# Substitutions in a helical minibinder against SAP18

The target is histone deacetylase complex subunit SAP18 from Pseudozyma flocculosa: MAKPPSPGDDATPFLLRCYAKPGPFRPVQDFESGSRAQQDEYKLYVWKTTTLREVAQMLHEANPSLSQPLSLHAFRLIHVYRDRSRCSARSVGGGVTRVPLRDMEDLMDGIELDTATKRAIESLREESDESVAKRTLHQLAVQDGDLLDCTVKADPTIPTAPAAPRLGPGGHGPGRSRRS

The starting design is a 67-residue minibinder: MKIEEIKKLMRESKQLSYPAETLIYIIRRVGRKNGNNDYAEKVIDKIEKKFRKLIGKFIKKIRELQQ

Predicted starting complex, target first:
Amino acid sequence: MAKPPSPGDDATPFLLRCYAKPGPFRPVQDFESGSRAQQDEYKLYVWKTTTLREVAQMLHEANPSLSQPLSLHAFRLIHVYRDRSRCSARSVGGGVTRVPLRDMEDLMDGIELDTATKRAIESLREESDESVAKRTLHQLAVQDGDLLDCTVKADPTIPTAPAAPRLGPGGHGPGRSRRS
Amino acid sequence: MKIEEIKKLMRESKQLSYPAETLIYIIRRVGRKNGNNDYAEKVIDKIEKKFRKLIGKFIKKIRELQQ
């Protein structure tokens, strides 16, 4: 930031249309027709200094069921051409959590965690990207009329022990006797 | 206890508490999914004890840096 922002530009929020859903990015063509993406639209009032992490937080505030505590967000910018018959997309990045995950090492030092917990933590750390999360809308060169498209992954699903009943007689033996 | 000391600890604990809360959330979720809640709570107790020690060290470092 070589130049301090002018008070009017940085003090005044602007409207950013964001589209957020679980799963993969929708086809870019959905933005060309308009109506298919509208159910996933969030109108956010943001500043040039707003970060992608802050956008993820704003999306959660607008719809708490959109993300879980460990959800990873990925973003792309949609440029809408003047005639609205064409849109193009550019990837911005992913690995954005609502809460930073980097600082758990001191808490874990000397504590034995089970394998499933270690895998969950390692997977999140490998998939998270603090540099993307800290990028501002200014650094992303967001232009007037651009749309911000977001996908959200749910928290990792931890496989349950095979609780599916063992079909047939074997399933009621040792498991039931230890159920106390 | 001094109100000012509590306020200072609360500010500094946020820098340490977010990772702790996230780690505890992960441990509980794994324990719930695997049916091993008692083990998970024992590990969480160790995490909380370690967190309390780190807060103490953190406060000492802040005092040194404020000189």

Binder helix 1 lies across a largely hydrophobic target surface that includes L70, V99, M104, M108 and I121, and reaches the loop from D155 to T160. Binder helix 2 runs along the target stretch from D106 to E112. Every structure here is computed rather than measured, as is every verdict on whether binding improves, declines or holds.

## R29->P and K50->L

In helix 1, R29 forms a salt bridge with target D155, hydrogen-bonds to the P156 backbone and rests on I158. In helix 2, K50 lies against target L107 and I111 and hydrogen-bonds to the D109 backbone. These substitutions presumably make the binder far inferior to the running best, for now the starting design.

No reliable pose emerges. Proline removes the charge and tends to disrupt a helix, so it is the likelier culprit, though leucine also gives up a hydrogen bond.

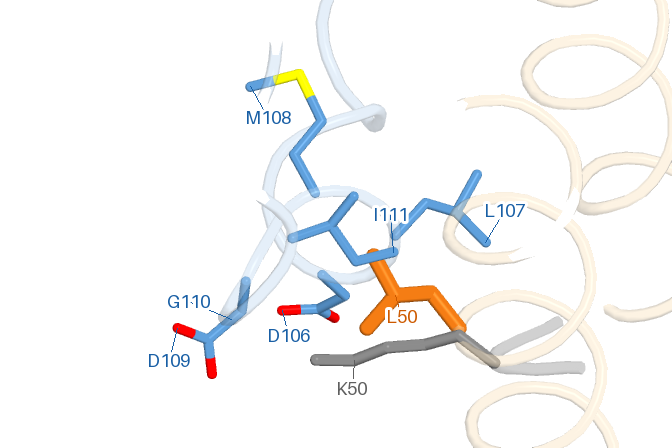
K50->L near target L107, D109 and I111, with the mutant laid onto the earlier pose, the old side chain gray, the new one orange and target residues blue. Only one of the repeated predictions is pictured each time, with dashes for its possible hydrogen bonds; some don't hold up in repeat predictions, and the text doesn't count them.

## Y18->I and I26->Y

Both sit in helix 1, where Y18 touches target V99 and I26 nestles against target L70 and I121. All told, this mutant is predicted to bind much more weakly.

It cannot be placed with confidence. Tyrosine may be too large and polar for the hydrophobic spot at position 26, but the loss of the ring at 18 could also contribute.

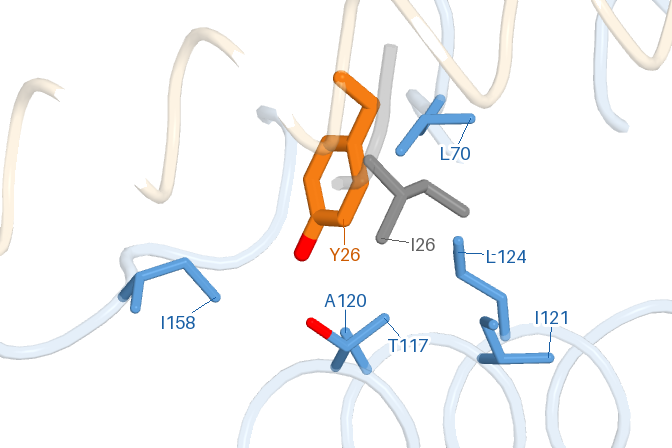
I26->Y near target L70, I121 and L124, with the mutant laid onto the earlier pose.

## K50->R

Here the lysine contacting target L107, I111 and the D109 backbone changes alone. The mutant roughly matches the running best in predicted binding.

Arginine stays on target L107, forms a salt bridge with D109 and hydrogen-bonds to the D106 backbone, while binder A20 settles against L107. These gains may simply offset the contacts lysine made.

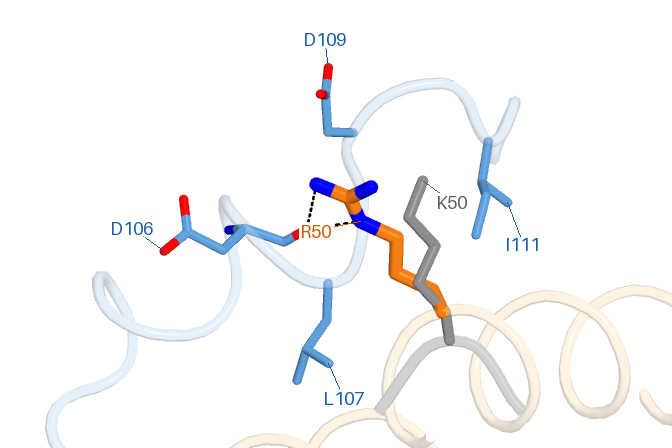
K50->R near target D106, L107 and D109, with the old binder laid onto the new pose.

## Y39->K

Y39, in helix 2, hydrogen-bonds to the backbone of target E112. With lysine there, the binder is expected to hold the target about as firmly.

K39 finds no lasting contact, despite the acidic target residues nearby. The tyrosine's hydrogen bond seems to be worth little.

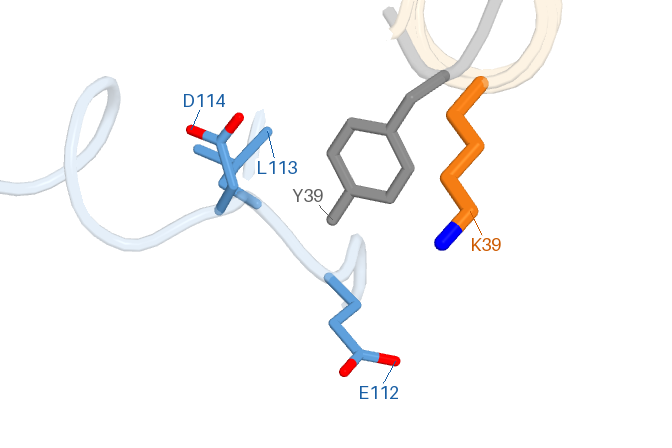
Y39->K near target E112, L113 and D114.

## Y39->V

The same tyrosine, with its bond to target E112, gives way to a small branched side chain. In the model, this leaves binding essentially as it is.

Valine makes no steady contact either, and binder L54 slips off target L107. Position 39 appears peripheral to the interface.

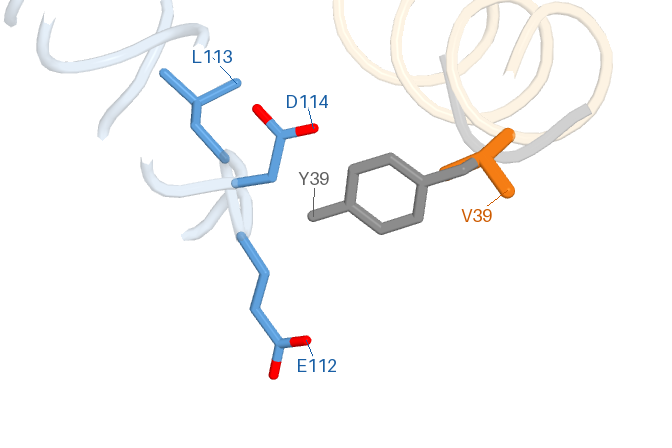
Y39->V near target E112, L113 and D114.

## I26->H and R29->N

This mutant replaces both the isoleucine on target L70 and I121 and the arginine paired with target D155. The pair presumably makes the binder far inferior to the running best, and no credible pose is found.

Histidine brings polarity to a hydrophobic patch, while asparagine is short and cannot form a salt bridge. Either could be responsible. Positions 26 and 29 have now each featured in two severe losses, though never alone.

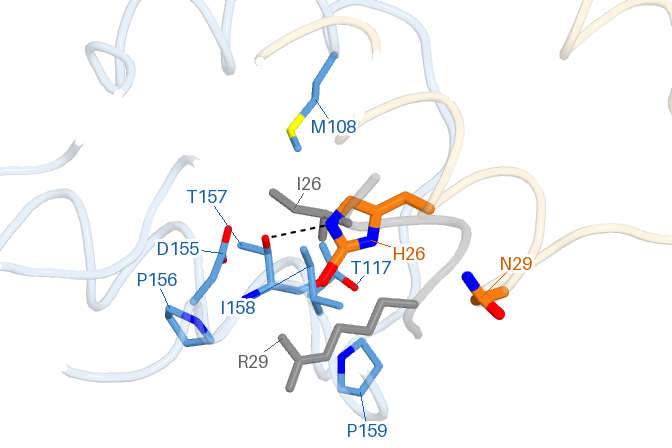
I26->H and R29->N near target M108, T117, D155 and I158.

## Y39->W and K50->N

These substitutions replace the helix 2 side chains that hydrogen-bond to the backbone at target E112 and D109. Overall, the mutant is computed to bind no differently.

W39 only grazes target E112 and D114. N50 touches target L107 and hydrogen-bonds to the L107 and D109 backbone, and binder A20 also meets L107. Position 50 apparently needs no positive charge, perhaps because a neutral donor can serve the same backbone.

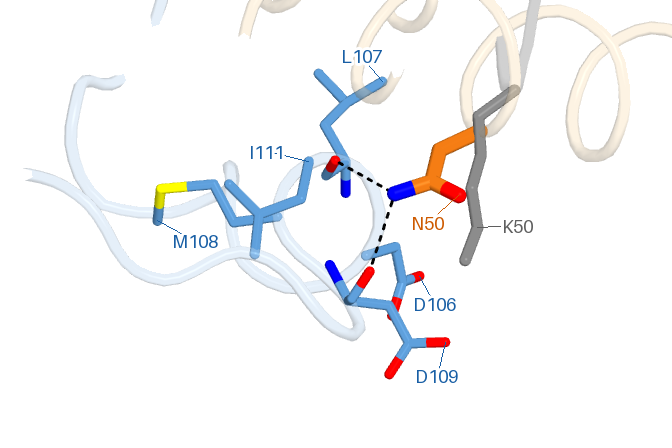
K50->N near target L107 and D109, with the old binder laid onto the new pose.

## V30->Y and K50->R

V30, in helix 1, sits against target A116 and I158, and K50 lies on target L107 and I111. This mutant is about level with the running best in predicted binding.

Y30 covers target A116 and A120 and hydrogen-bonds to T157. R50 keeps the lysine's contacts and adds a bond to the L107 backbone. Binder Y18, P19 and L23 pick up target R98, P100 and L107 respectively, but binder R29 loses its bond to P156. There seems to be room for a ring at 30, without a net benefit.

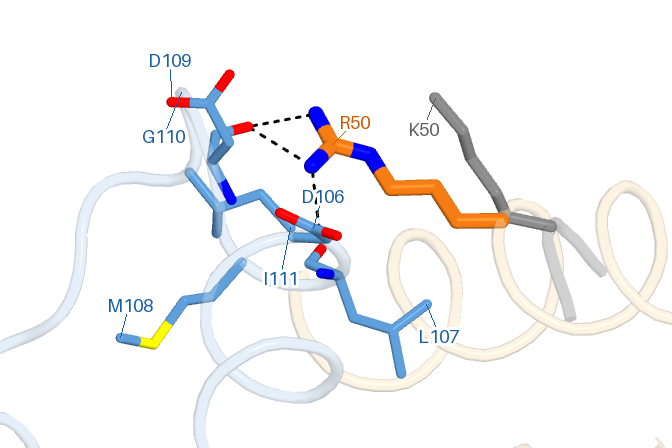
K50->R near target L107, D109 and I111, with the old binder laid onto the new pose.

## L16->I

L16, in helix 1, has no consistent contact with the target. With isoleucine, the modelled binder holds on just about as firmly.

I16 merely brushes target L107, so exchanging these similar side chains probably changes little at the interface.

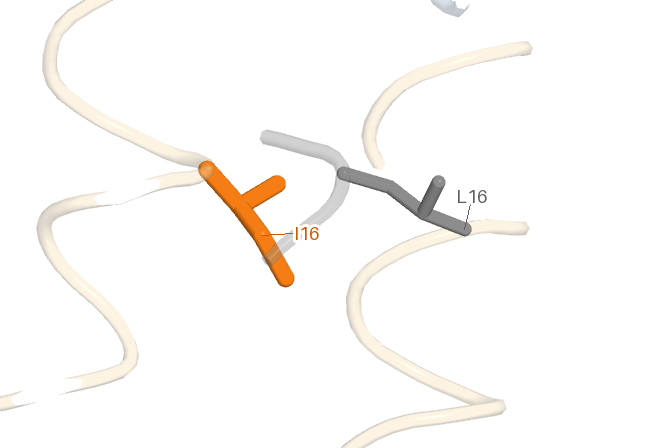
L16->I, with no target residue close enough to be drawn.

## Y18->W and K46->M

Y18 rests on target V99, and K46, in helix 2, on target I111. The predicted effect is to leave binding much as it is.

W18 keeps target V99 and reaches Q57, while M46 stays on I111. Binder I26 gains target M104, and binder R29 loses its bond to P156. Each replacement plausibly does the old job, with a ring at 18 and a long nonpolar stretch at 46.

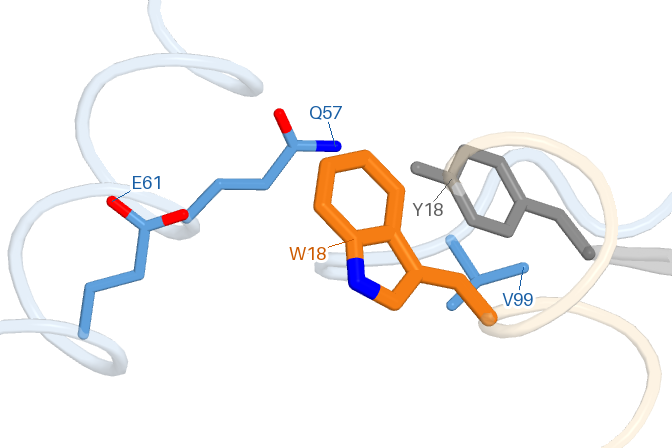
Y18->W near target Q57, E61 and V99.

## L23->F and L54->Y

L23, in helix 1, contacts target M104 and M108, while L54, in helix 2, contacts target D106 and L107. The substitutions presumably make the binder inferior to the running best.

F23 keeps both methionines and adds target L113 and I121, but Y54 has no stable contact. Binder K14 gains a salt bridge with target E61, and binder Y39 and K50 gain bonds to the D114 and L107 backbone, while R29 loses its bond to P156. Crowding at 23 or lost packing at 54 may outweigh the additions, but the two cannot be separated.

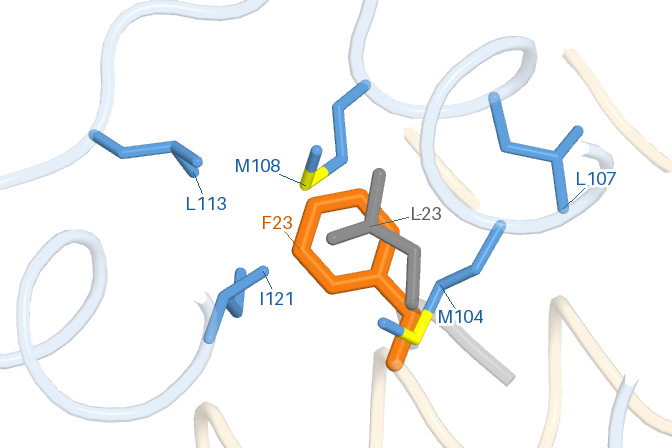
L23->F near target M104, M108, L113 and I121.

## A20->G and Y25->R

In helix 1, A20 lightly touches target L107, and Y25 lies on target P69 and L70 while hydrogen-bonding to D155. All told, the mutant is predicted to bind far more weakly.

No dependable pose remains. Arginine may be a poor stand-in for a flat ring on this patch, and glycine may loosen the helix.

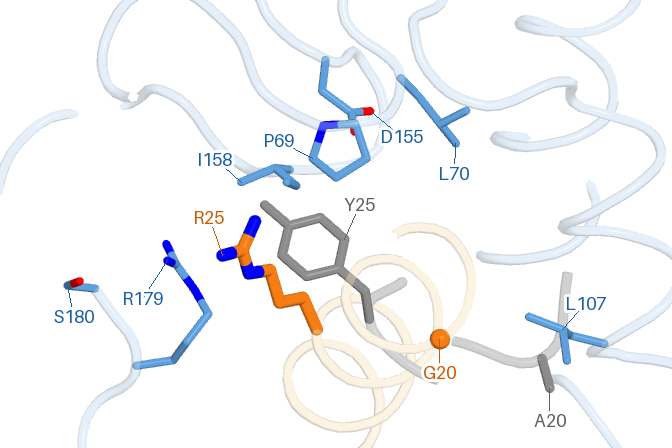
A20->G and Y25->R near target P69, L70, L107 and D155.

## K33->Q

K33, toward the end of helix 1, leans on target T160. The glutamine mutant outperforms the running best in predicted binding.

Q33 keeps the T160 contact and adds a hydrogen bond to the backbone of target I158. Its shorter, neutral side chain probably suits the exposed backbone of this loop. K33->Q is carried forward into the new running best.

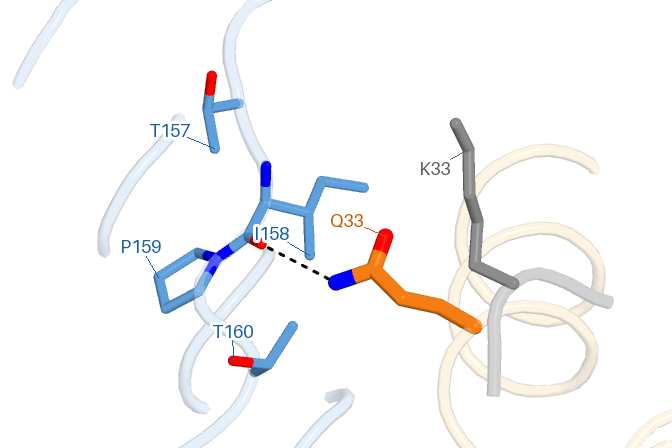
K33->Q near target I158, P159 and T160.

## F51->A

F51, in helix 2, presses against target L107. With alanine added to the Q33 design, the binder is expected to hold the target about as firmly.

A51 hardly reaches L107. The ring seems dispensable, possibly because neighbors such as binder K50 also cover that leucine. The running best keeps F51.

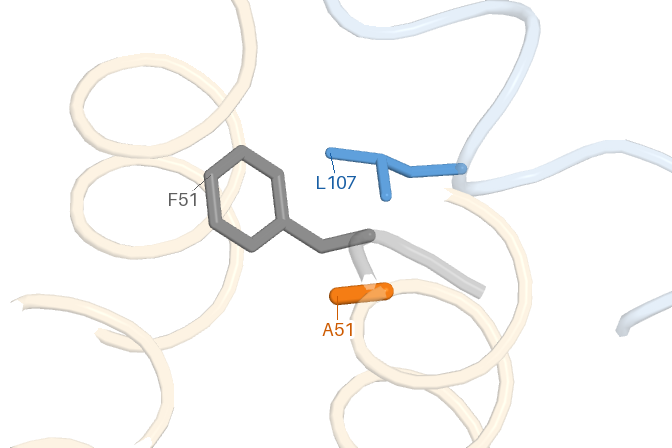
F51->A near target L107.

## Q15->L and P19->Q

In helix 1 of the running best, Q15 hydrogen-bonds to target Q57, and P19 touches target V99, D103 and M104. What these substitutions do to predicted binding is strengthen it greatly.

L15 lies against target P100. Q19 retains V99 and M104 and hydrogen-bonds to the backbone of target P100 and R102, which proline, having no donor, cannot do. Elsewhere, binder K14 forms a salt bridge with target E61, and binder K50 and L54 gain contact with target D109 and D106 respectively. Hydrophobic packing beside new backbone bonds likely secures this loop, though neither substitution can be credited alone. Both are carried forward.

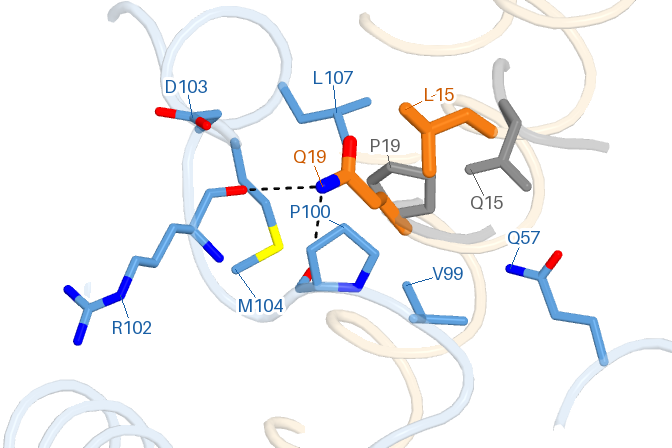
Q15->L and P19->Q near target Q57, V99, P100, R102 and M104.

## What this target wants from a binder

The best design overall carries Q15->L, P19->Q and K33->Q. It has a confidently modelled interface and is predicted to bind far better than the start: MKIEEIKKLMRESKLLSYQAETLIYIIRRVGRQNGNNDYAEKVIDKIEKKFRKLIGKFIKKIRELQQ

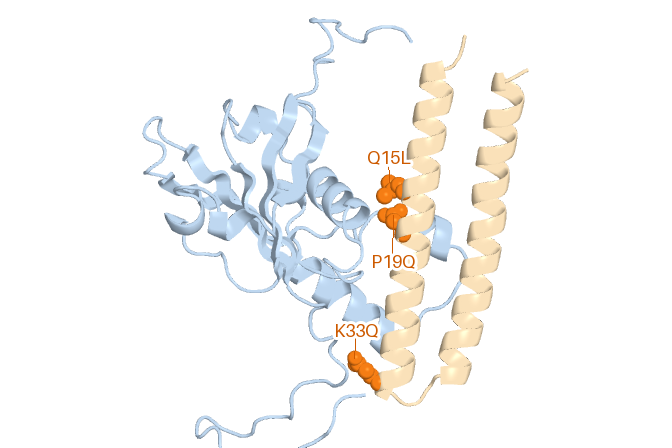
The final complex, with the target pale blue, the binder pale orange and the side chains that differ from the start as orange spheres.

The predictions favor a helix 1 with a hydrophobic center and polar side chains that reach the target's loop backbones on either side. In the center, keep leucine at 23 for target M108, tyrosine at 25 for P69, L70 and D155, and isoleucine at 26 for L70, I121 and L124, with arginine at 29 for D155. The evidence for each comes from paired substitutions. On the flanks, the models prefer glutamine at 33 for the target I158 backbone, and leucine at 15 together with glutamine at 19 for the target loop from V99 to M104. Position 18 accepts tyrosine or tryptophan over target V99.

Helix 2 looks more forgiving. Position 39 tolerates varied side chains, 46 accepts methionine, 50 takes lysine, arginine or asparagine as a donor, and 51 can shrink to alanine.

The models argue against polar rings at 26, proline or a short neutral residue at 29, glycine at 20 combined with arginine at 25, and aromatic rings at both 23 and 54. Extra contacts alone do not reliably improve predicted binding.